Client: My target is ribonuclease HII, or possibly one domain of it: MPRSKTTSRTVSDRNYSVQDPPEEQVSAATRKLRMLRTLICDDSYECAARSSGARAIAGVDEVGRGSLFGPVVAAAVILPDRCRIEGLRDSKQLLPEERERYAEIVHQLAIAVAVEEVCAEVIDRVNIYQATRIAMTGAVGRLSPAPDHLLIDAMRLDLACAQTSIIYGDSLSISIAAASVVAKVHRDRLMCEMDRDYPAYGLASHKGYATPEHLSALLQHGPCVQHRRSFRPVVQSSLPWDEF

My starting nanobody is: DVQLVESGGGLVQPGGSLRLSCAASGRTYYLLASGWFRQAPGKAREFVVAIDRGGDTYDAVSLEGRFTISRDNAKNTVYLQINSLRPEDTAVYYCASGRSYSTIRYKNPKLYDYWGQGTLVTVSS

Predicted starting complex, target first:
Amino acid sequence: MPRSKTTSRTVSDRNYSVQDPPEEQVSAATRKLRMLRTLICDDSYECAARSSGARAIAGVDEVGRGSLFGPVVAAAVILPDRCRIEGLRDSKQLLPEERERYAEIVHQLAIAVAVEEVCAEVIDRVNIYQATRIAMTGAVGRLSPAPDHLLIDAMRLDLACAQTSIIYGDSLSISIAAASVVAKVHRDRLMCEMDRDYPAYGLASHKGYATPEHLSALLQHGPCVQHRRSFRPVVQSSLPWDEF
Amino acid sequence: DVQLVESGGGLVQPGGSLRLSCAASGRTYYLLASGWFRQAPGKAREFVVAIDRGGDTYDAVSLEGRFTISRDNAKNTVYLQINSLRPEDTAVYYCASGRSYSTIRYKNPKLYDYWGQGTLVTVSS
């Protein structure tokens, strides 16, 4: 029997008050954010796949491609039919407390969830693009039942399973958005744990991304085993400055 | 990177009760599912109970509700309460945890990446 978790849950919507400035007066990044907020995250892609015969539809997303530190993380999530999670969207558009809350709602409603990590050593060996595909494929492979249709954020996997690649998928598909928050909460917690093991780098705050704090720590202490040594800031921290 | 250690096994009389513990250590943030399996001498390992990340629990129907799983997240510990013990419950009991869960296929051992060494439960005649 599927779970009997039919309750819809919402975190309060962000609200625009008064007119925004005209688009020609704001940065390109601000214009993109405004566009993303107009997208509707719902089950339309899931319904389309179901109409084509799919019975086990998985949303797939990753986090951590741009980090200098630790693994890239992928999640795969199967939600029940006609699942509604009001306010769920791309994890980057959510406040940290909102992400935690939506992740808990996903775990209460999901039929199946899987997470996979690909470590820095593998990233260095194959590159970040291929490592991301390995993580996503691994997360999908951990799902039971095996999905017969994948909804993936702007990527295709080398699998026979039917796939729909969706640009801005984590803002459009509830299943991809669910995978997004699961992956983000997982990786953020992992970085907090690694901060205890590698306290010199400030991982709890910057999650391994190339902030001034992280770059300064790299210059002072050098990289550790968890750093992605193929990434340019990490390579540069390993070269003697005086030799140029 | 996750280590599971069972405890609480021993000799018990028929009709008795026993509580097993499974303490997890290491990188426990991975644990999306936890469960108990058992293996009697000469038999295949079989599913007993599981609990998932969302808090739902699952048990084997053949065990007639005598086995209950619970979890203490603060202690990273999962418990198995066994009631109305029978001689056929004599087995090594294994704790298992994994990086995925399913509300449908929760008995599938592939969901469980980490396994304890087991604790022996003996029900005397």

How does it sit?

Consultant: Numbering sequentially along each chain, the binder's CDR3 runs along a target strand, with backbone hydrogen bonds from Arg99 to Val115, Tyr101 to Val113 and Thr103 to Ile111. The binder's Arg99 and Asp113 form salt bridges with the target's Glu116 and Arg142. In CDR1, Tyr29 lies against the target helix bearing His186, while in CDR2, Arg53 reaches the target's Glu104 and His107. All structures and outcomes here are computed predictions, with no affinity measurements behind them.

Client: Each step edits the binder and is compared with the parent, the best design so far. Take arginine 105 to histidine, where the arginine rests on the target's Ser144 and Pro145. Does that make it a weaker binder?

Consultant: No, a stronger one by prediction, and it becomes the parent. His105 keeps both contacts and adds a hydrogen bond to Ser144, which probably explains the gain.

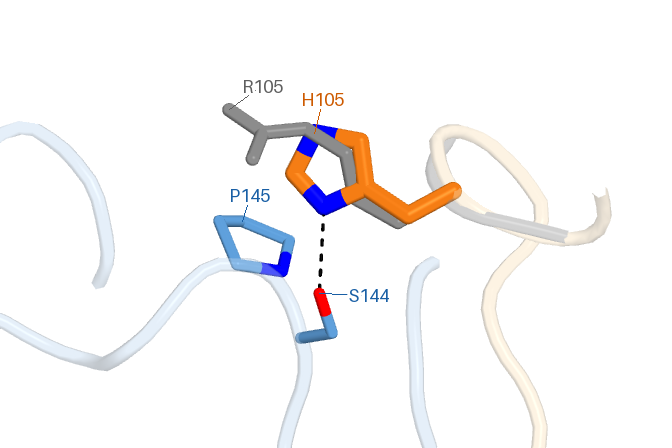
Arginine 105 to histidine beside the target's Ser144 and Pro145, with the old side chain gray, the new one orange and target residues blue. Each close-up shows one of several predicted models, with close polar atoms joined by dashes; the text follows the consensus of the predictions, so the two can differ.

Client: Ser100 sits against the target's Ala114. After serine 100 to phenylalanine, does binding go down?

Consultant: Yes, predicted binding falls sharply, and no reliable pose emerges. A ring probably cannot fit so close to the target strand.

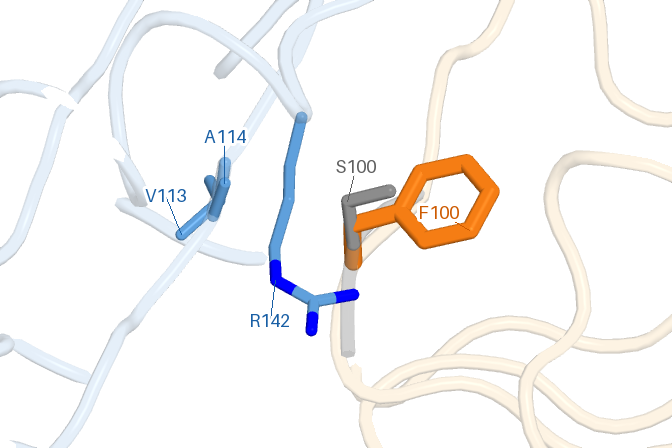
Serine 100 to phenylalanine, with the target's Val113, Ala114 and Arg142.

Client: In the parent, Arg27 forms a salt bridge with the target's Glu117, and Tyr30 lies against Glu117 and His186. Is complex formation favored by arginine 27 to isoleucine with tyrosine 30 to phenylalanine?

Consultant: It is predicted to be strongly disfavored, with no dependable placement. Removing a charge and a hydroxyl may leave Glu117 short of polar partners, though the two edits cannot be separated.

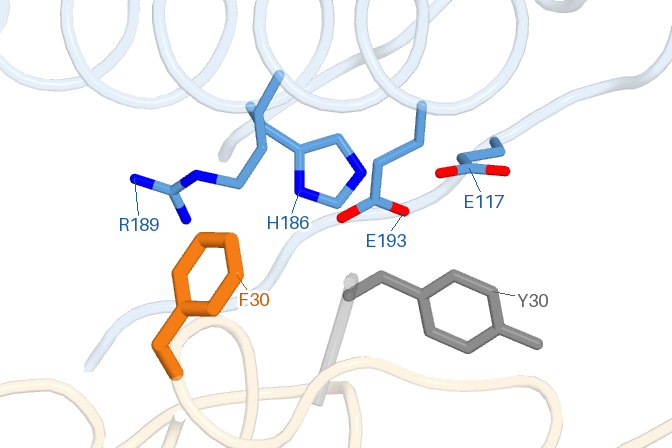
Tyrosine 30 to phenylalanine, overlaid on the parent's pose, with the target's Glu117, His186, Arg189 and Glu193.

Client: Leu32 covers the target's Val113, Ala114 and Val115. Assume leucine 32 to valine. Is binding predicted to drop?

Consultant: Yes, steeply. Val32 only grazes the target's His107 and Val113, and the binder's Arg53 loses its salt bridge to Glu104. Valine seems too short to cover this hydrophobic patch.

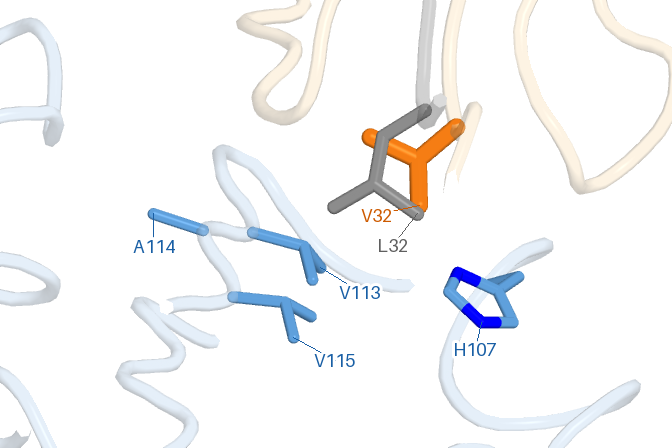
Leucine 32 to valine, with the target's His107, Val113, Ala114 and Val115.

Client: Arg53 pairs with the target's Glu104 and leans on His107, near the like-charged Arg189. Ser102 hydrogen-bonds to the target's Ser144 backbone, and Leu111 brushes Arg142 and Ser144. How would arginine 53 to asparagine, serine 102 to glycine and leucine 111 to valine change the interaction?

Consultant: They would weaken it greatly in the prediction, leaving the pose uncertain. Losing both a charge and a hydroxyl could contribute, but no single edit can be blamed.

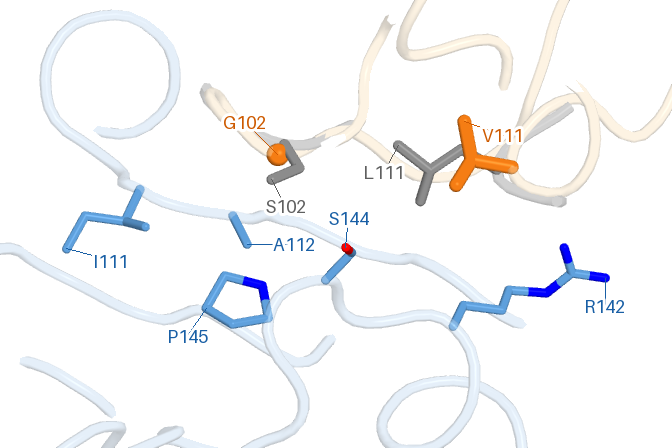
Serine 102 to glycine and leucine 111 to valine, with the target's Ile111, Ala112, Arg142, Ser144 and Pro145.

Client: Consider arginine 27 to glutamate alone, at the salt bridge to the target's Glu117. Is that variant predicted to be the better binder?

Consultant: No, far worse, and it has no convincing pose. Reversing the charge presumably turns attraction to Glu117 into repulsion.

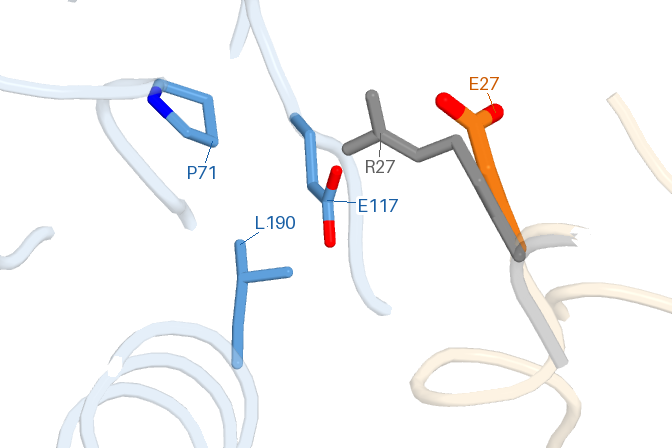
Arginine 27 to glutamate, overlaid on the parent's pose, with the target's Pro71, Glu117 and Leu190.

Client: Arg27 and Arg53 pair with the target's Glu117 and Glu104, and Leu32 covers its strand. Do arginine 27 to tyrosine, leucine 32 to tyrosine and arginine 53 to glutamate make a weaker binder?

Consultant: Yes, much weaker by prediction, with no settled pose. Giving up two salt bridges is a plausible cause, so this says little about Tyr32 itself.

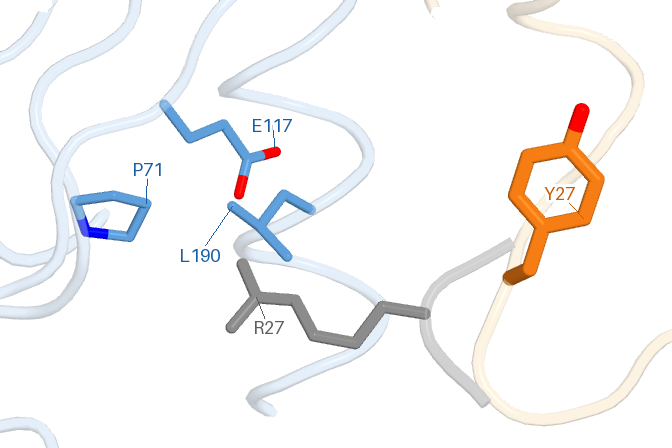
Arginine 27 to tyrosine, overlaid on the parent's pose, with the target's Pro71, Glu117 and Leu190.

Client: Tyr29 rests on the target's His186, Leu190 and Glu193. Arg99 bonds to Val115, pairs with Glu116 and lies against the like-charged Arg142. After tyrosine 29 to lysine and arginine 99 to tyrosine, does binding go down?

Consultant: Yes, it is expected to fall a long way. Lys29 merely brushes Arg189, while Tyr99 keeps the backbone bond and meets His186 but has no salt bridge. The binder's Tyr30 shifts from Glu117 to Arg189 and Leu190, apparently without making up for those losses.

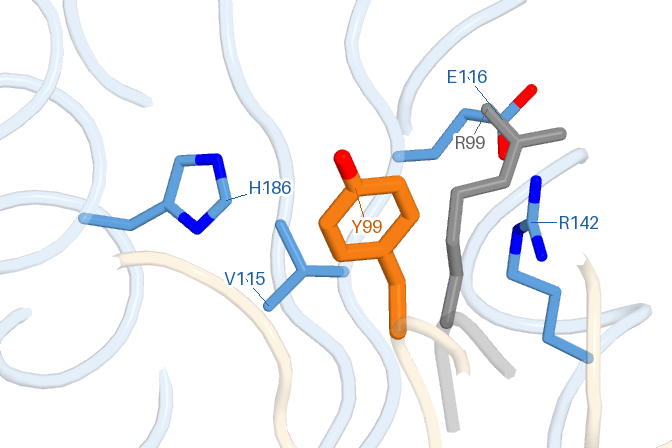
Arginine 99 to tyrosine, with the target's Val115, Glu116, Arg142 and His186.

Client: Gly54 skims the target's His107 and Gln108, and Leu111 skims Arg142 and Ser144. Do glycine 54 to serine and leucine 111 to valine favor the complex?

Consultant: They strongly disfavor it in the prediction. Ser54 settles against Gln108, and Val111 keeps only a faint touch on Ser144. These small shifts do not explain so large a loss.

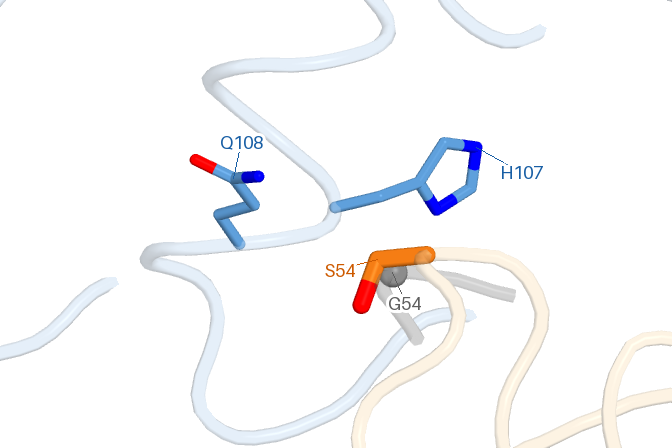
Glycine 54 to serine, with the target's His107 and Gln108.

Client: Besides its backbone bond, Tyr101 lies against the target's His107 and Val113 and hydrogen-bonds to both the side chain and backbone of His107. Assume tyrosine 101 to phenylalanine. Is binding predicted to drop?

Consultant: Yes, heavily, and the binder finds no reliable position. Only the hydroxyl is removed, so its bonding to His107 looks central.

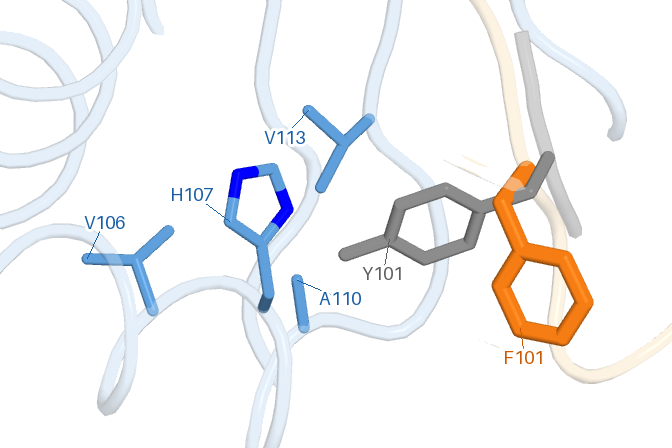
Tyrosine 101 to phenylalanine, with the target's Val106, His107, Ala110 and Val113.

Client: With Tyr29 on the target's His186 helix and Ser100 on its Ala114, how would tyrosine 29 to asparagine and serine 100 to histidine change things?

Consultant: They would greatly weaken predicted binding, with no trustworthy pose. Either could be responsible: asparagine offers less packing surface, and histidine may crowd the strand as phenylalanine seems to.

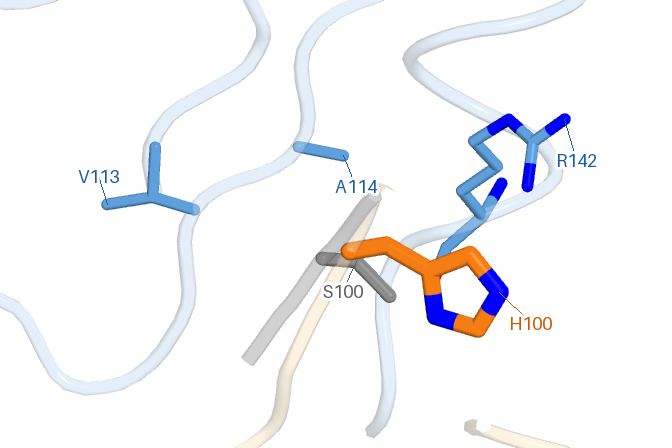
Serine 100 to histidine, overlaid on the parent's pose, with the target's Val113, Ala114 and Arg142.

Client: Take tyrosine 29 to glutamate alone, replacing the ring on the target's His186, Leu190 and Glu193. Is that predicted to bind better?

Consultant: No, much worse. Glu29 still touches His186 and Leu190 but sits near the target's Glu117 and Glu193. Repulsion probably adds to the cost of losing the ring.

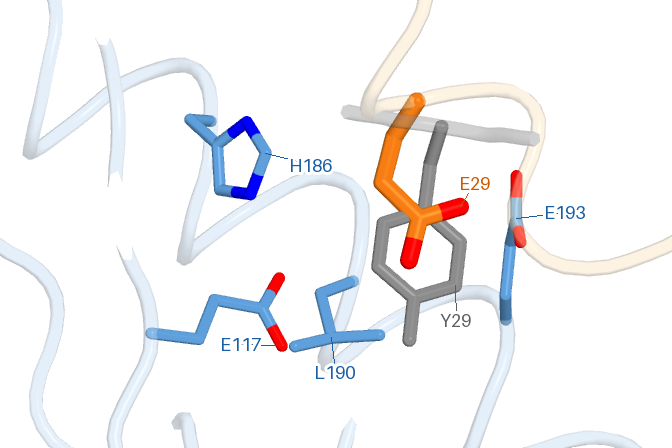
Tyrosine 29 to glutamate, with the target's Glu117, His186, Leu190 and Glu193.

Client: Asp56 grazes the target's Gln108, Ser100 touches Ala114, and Tyr101 holds His107 and Val113. Do aspartate 56 to serine, serine 100 to arginine and tyrosine 101 to valine weaken binding?

Consultant: Yes, severely in the prediction, and the pose is unresolved. That fits the earlier trouble with bulk at 100 and a missing hydroxyl at 101, without isolating either.

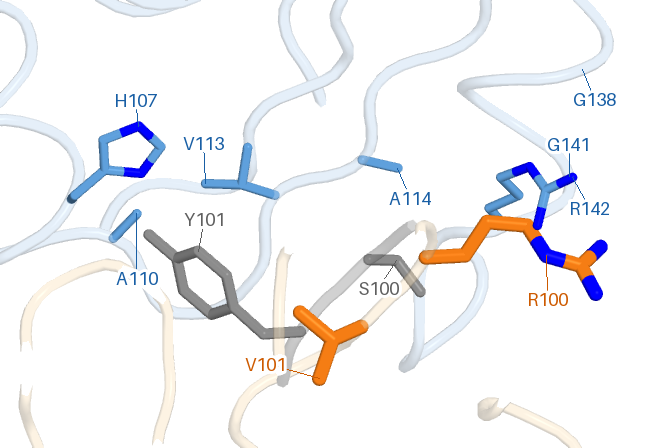
Tyrosine 101 to valine and serine 100 to arginine, overlaid on the parent's pose, with the target's His107, Ala110, Val113, Ala114, Gly138, Gly141 and Arg142.

Client: Thr103 rests on the target's Ile111 and bonds twice to its backbone, while His105 bonds to Ser144 and touches Pro145. After threonine 103 to leucine and histidine 105 to glycine, does binding go down?

Consultant: Yes, predicted binding falls far, with no credible pose. Neither replacement offers a side-chain hydrogen bond, which may loosen this end of CDR3.

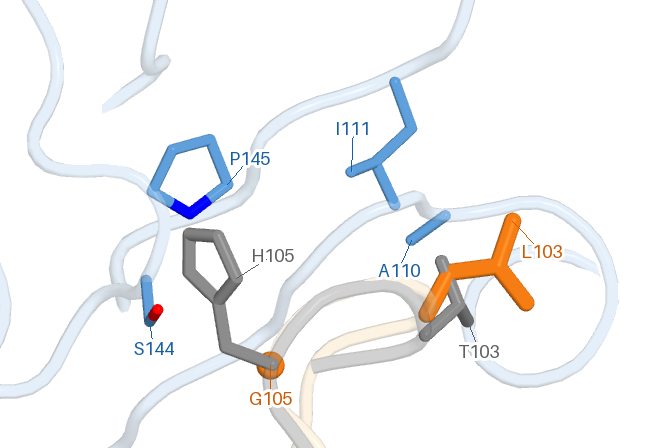
Threonine 103 to leucine and histidine 105 to glycine, with the target's Ala110, Ile111, Ser144 and Pro145.

Client: Tyr30 lies against the target's Glu117 and His186, and Leu32 covers Val113 through Val115. Is the complex favored by tyrosine 30 to arginine with leucine 32 to tyrosine?

Consultant: It is predicted to be favored, and this becomes the parent. Arg30 forms a salt bridge with Glu117, while Tyr32 spans His107, Val113, Val115 and His186 and hydrogen-bonds to His186. Together these seem to outweigh losing the bridge from the binder's Arg53 to Glu104, though neither edit earns the credit alone.

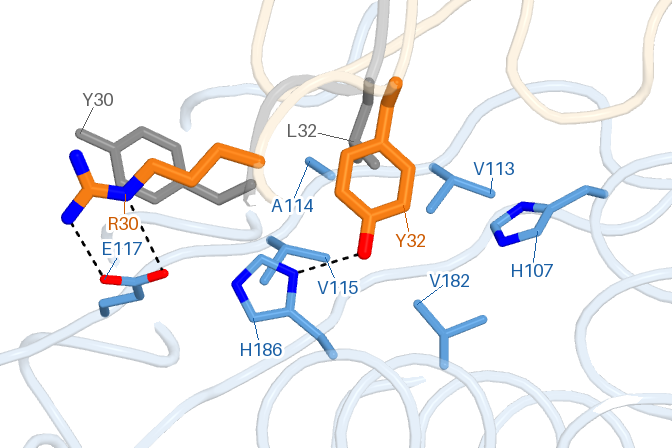
Leucine 32 to tyrosine and tyrosine 30 to arginine, with the target's His107, Val113, Ala114, Val115, Glu117, Val182 and His186.

Client: Arg27 now only brushes the target's Glu193 and Met194. Ser102 still bonds to Ser144, and Thr103 to Ile111. Assume arginine 27 to serine, serine 102 to proline and threonine 103 to arginine. Is binding predicted to drop?

Consultant: Yes, by a wide margin. The binder's Ser27 and Tyr29 gain hydrogen bonds to Glu193, and Arg103 bonds to the Ala110 and Ile111 backbones. But Pro102 hardly reaches Ser144, the backbone-to-backbone bond at 103 disappears, and the binder's Ile104 and His105 leave Ile111 and Pro145. Proline distorting the loop is a plausible but unproven cause.

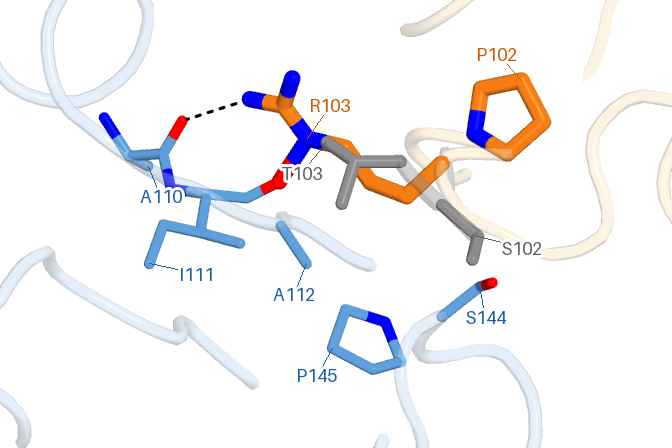
Threonine 103 to arginine and serine 102 to proline, with the parent overlaid on the new pose and the target's Ala110, Ile111, Ala112, Ser144 and Pro145.

Client: Asp52 has no steady target contact, Thr103 holds the target's Ile111, and His105 holds Ser144 and Pro145. How would aspartate 52 to phenylalanine, threonine 103 to arginine and histidine 105 to arginine change the interaction?

Consultant: They would strengthen it, by prediction, and all three carry forward. Arg103 keeps the backbone pairing with Ile111 and bonds to the backbones of His107, Gln108 and Ala110, plausibly capping the end of that helix. Arg105 touches only Ser144, Phe52 makes no steady contact, and the binder's Tyr32 leaves Val113. The contacts point to Arg103, here beside an intact Ser102, but its contribution is not isolated.

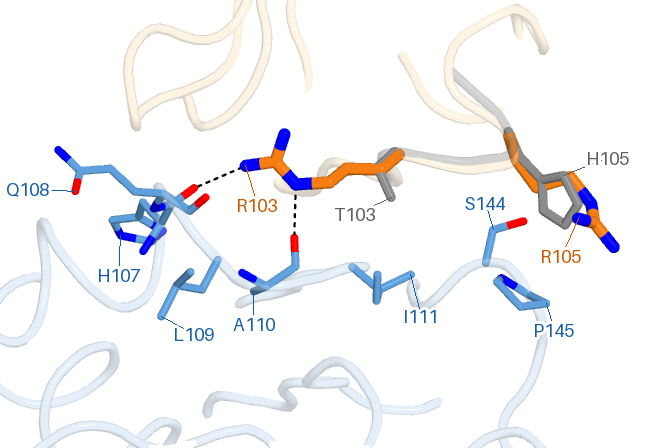
Threonine 103 to arginine and histidine 105 to arginine, with the target's His107, Gln108, Leu109, Ala110, Ile111, Ser144 and Pro145.

Client: Which design is best overall?

Consultant: That one, predicted to bind far better than the start, with a confidently modelled interface. It carries Arg30, Tyr32, Phe52 and Arg103, with position 105 back to arginine: DVQLVESGGGLVQPGGSLRLSCAASGRTYRLYASGWFRQAPGKAREFVVAIFRGGDTYDAVSLEGRFTISRDNAKNTVYLQINSLRPEDTAVYYCASGRSYSRIRYKNPKLYDYWGQGTLVTVSS

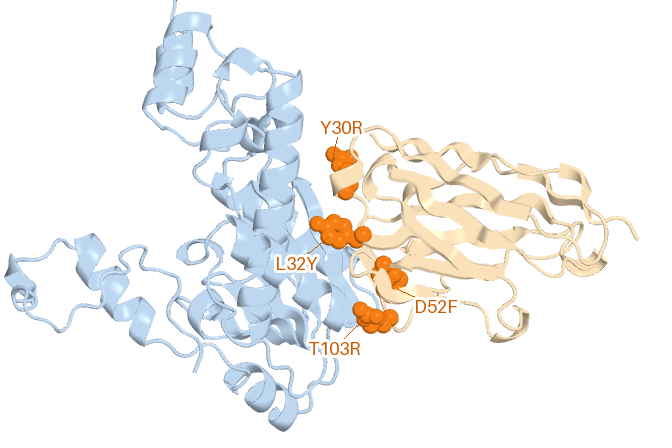
The whole final complex, with the target pale blue, the binder pale orange and side chains that differ from the start as orange spheres.

Client: What does this target want from a binder?

Consultant: The predictions favor a CDR3 whose backbone pairs with the target strand at binder positions 99, 101 and 103. They favor a small residue at 100, tyrosine at 101 for the target's His107, serine at 102 for its Ser144, and a hydrogen-bond donor at 103, with arginine in the best design. Position 105 accepts histidine or arginine, with histidine ahead when compared alone.

They also favor positive charge facing the target's Glu116 and Glu117, from binder positions 99 and 27 or 30, an aromatic ring at 29 against the helix, and a large side chain at 32, where tyrosine reaches the target's His186. They disfavor acidic residues at 27 or 29, bulk at 100, a shortened side chain at 32, loss of the hydroxyl at 101 and, less certainly, proline or glycine at 102.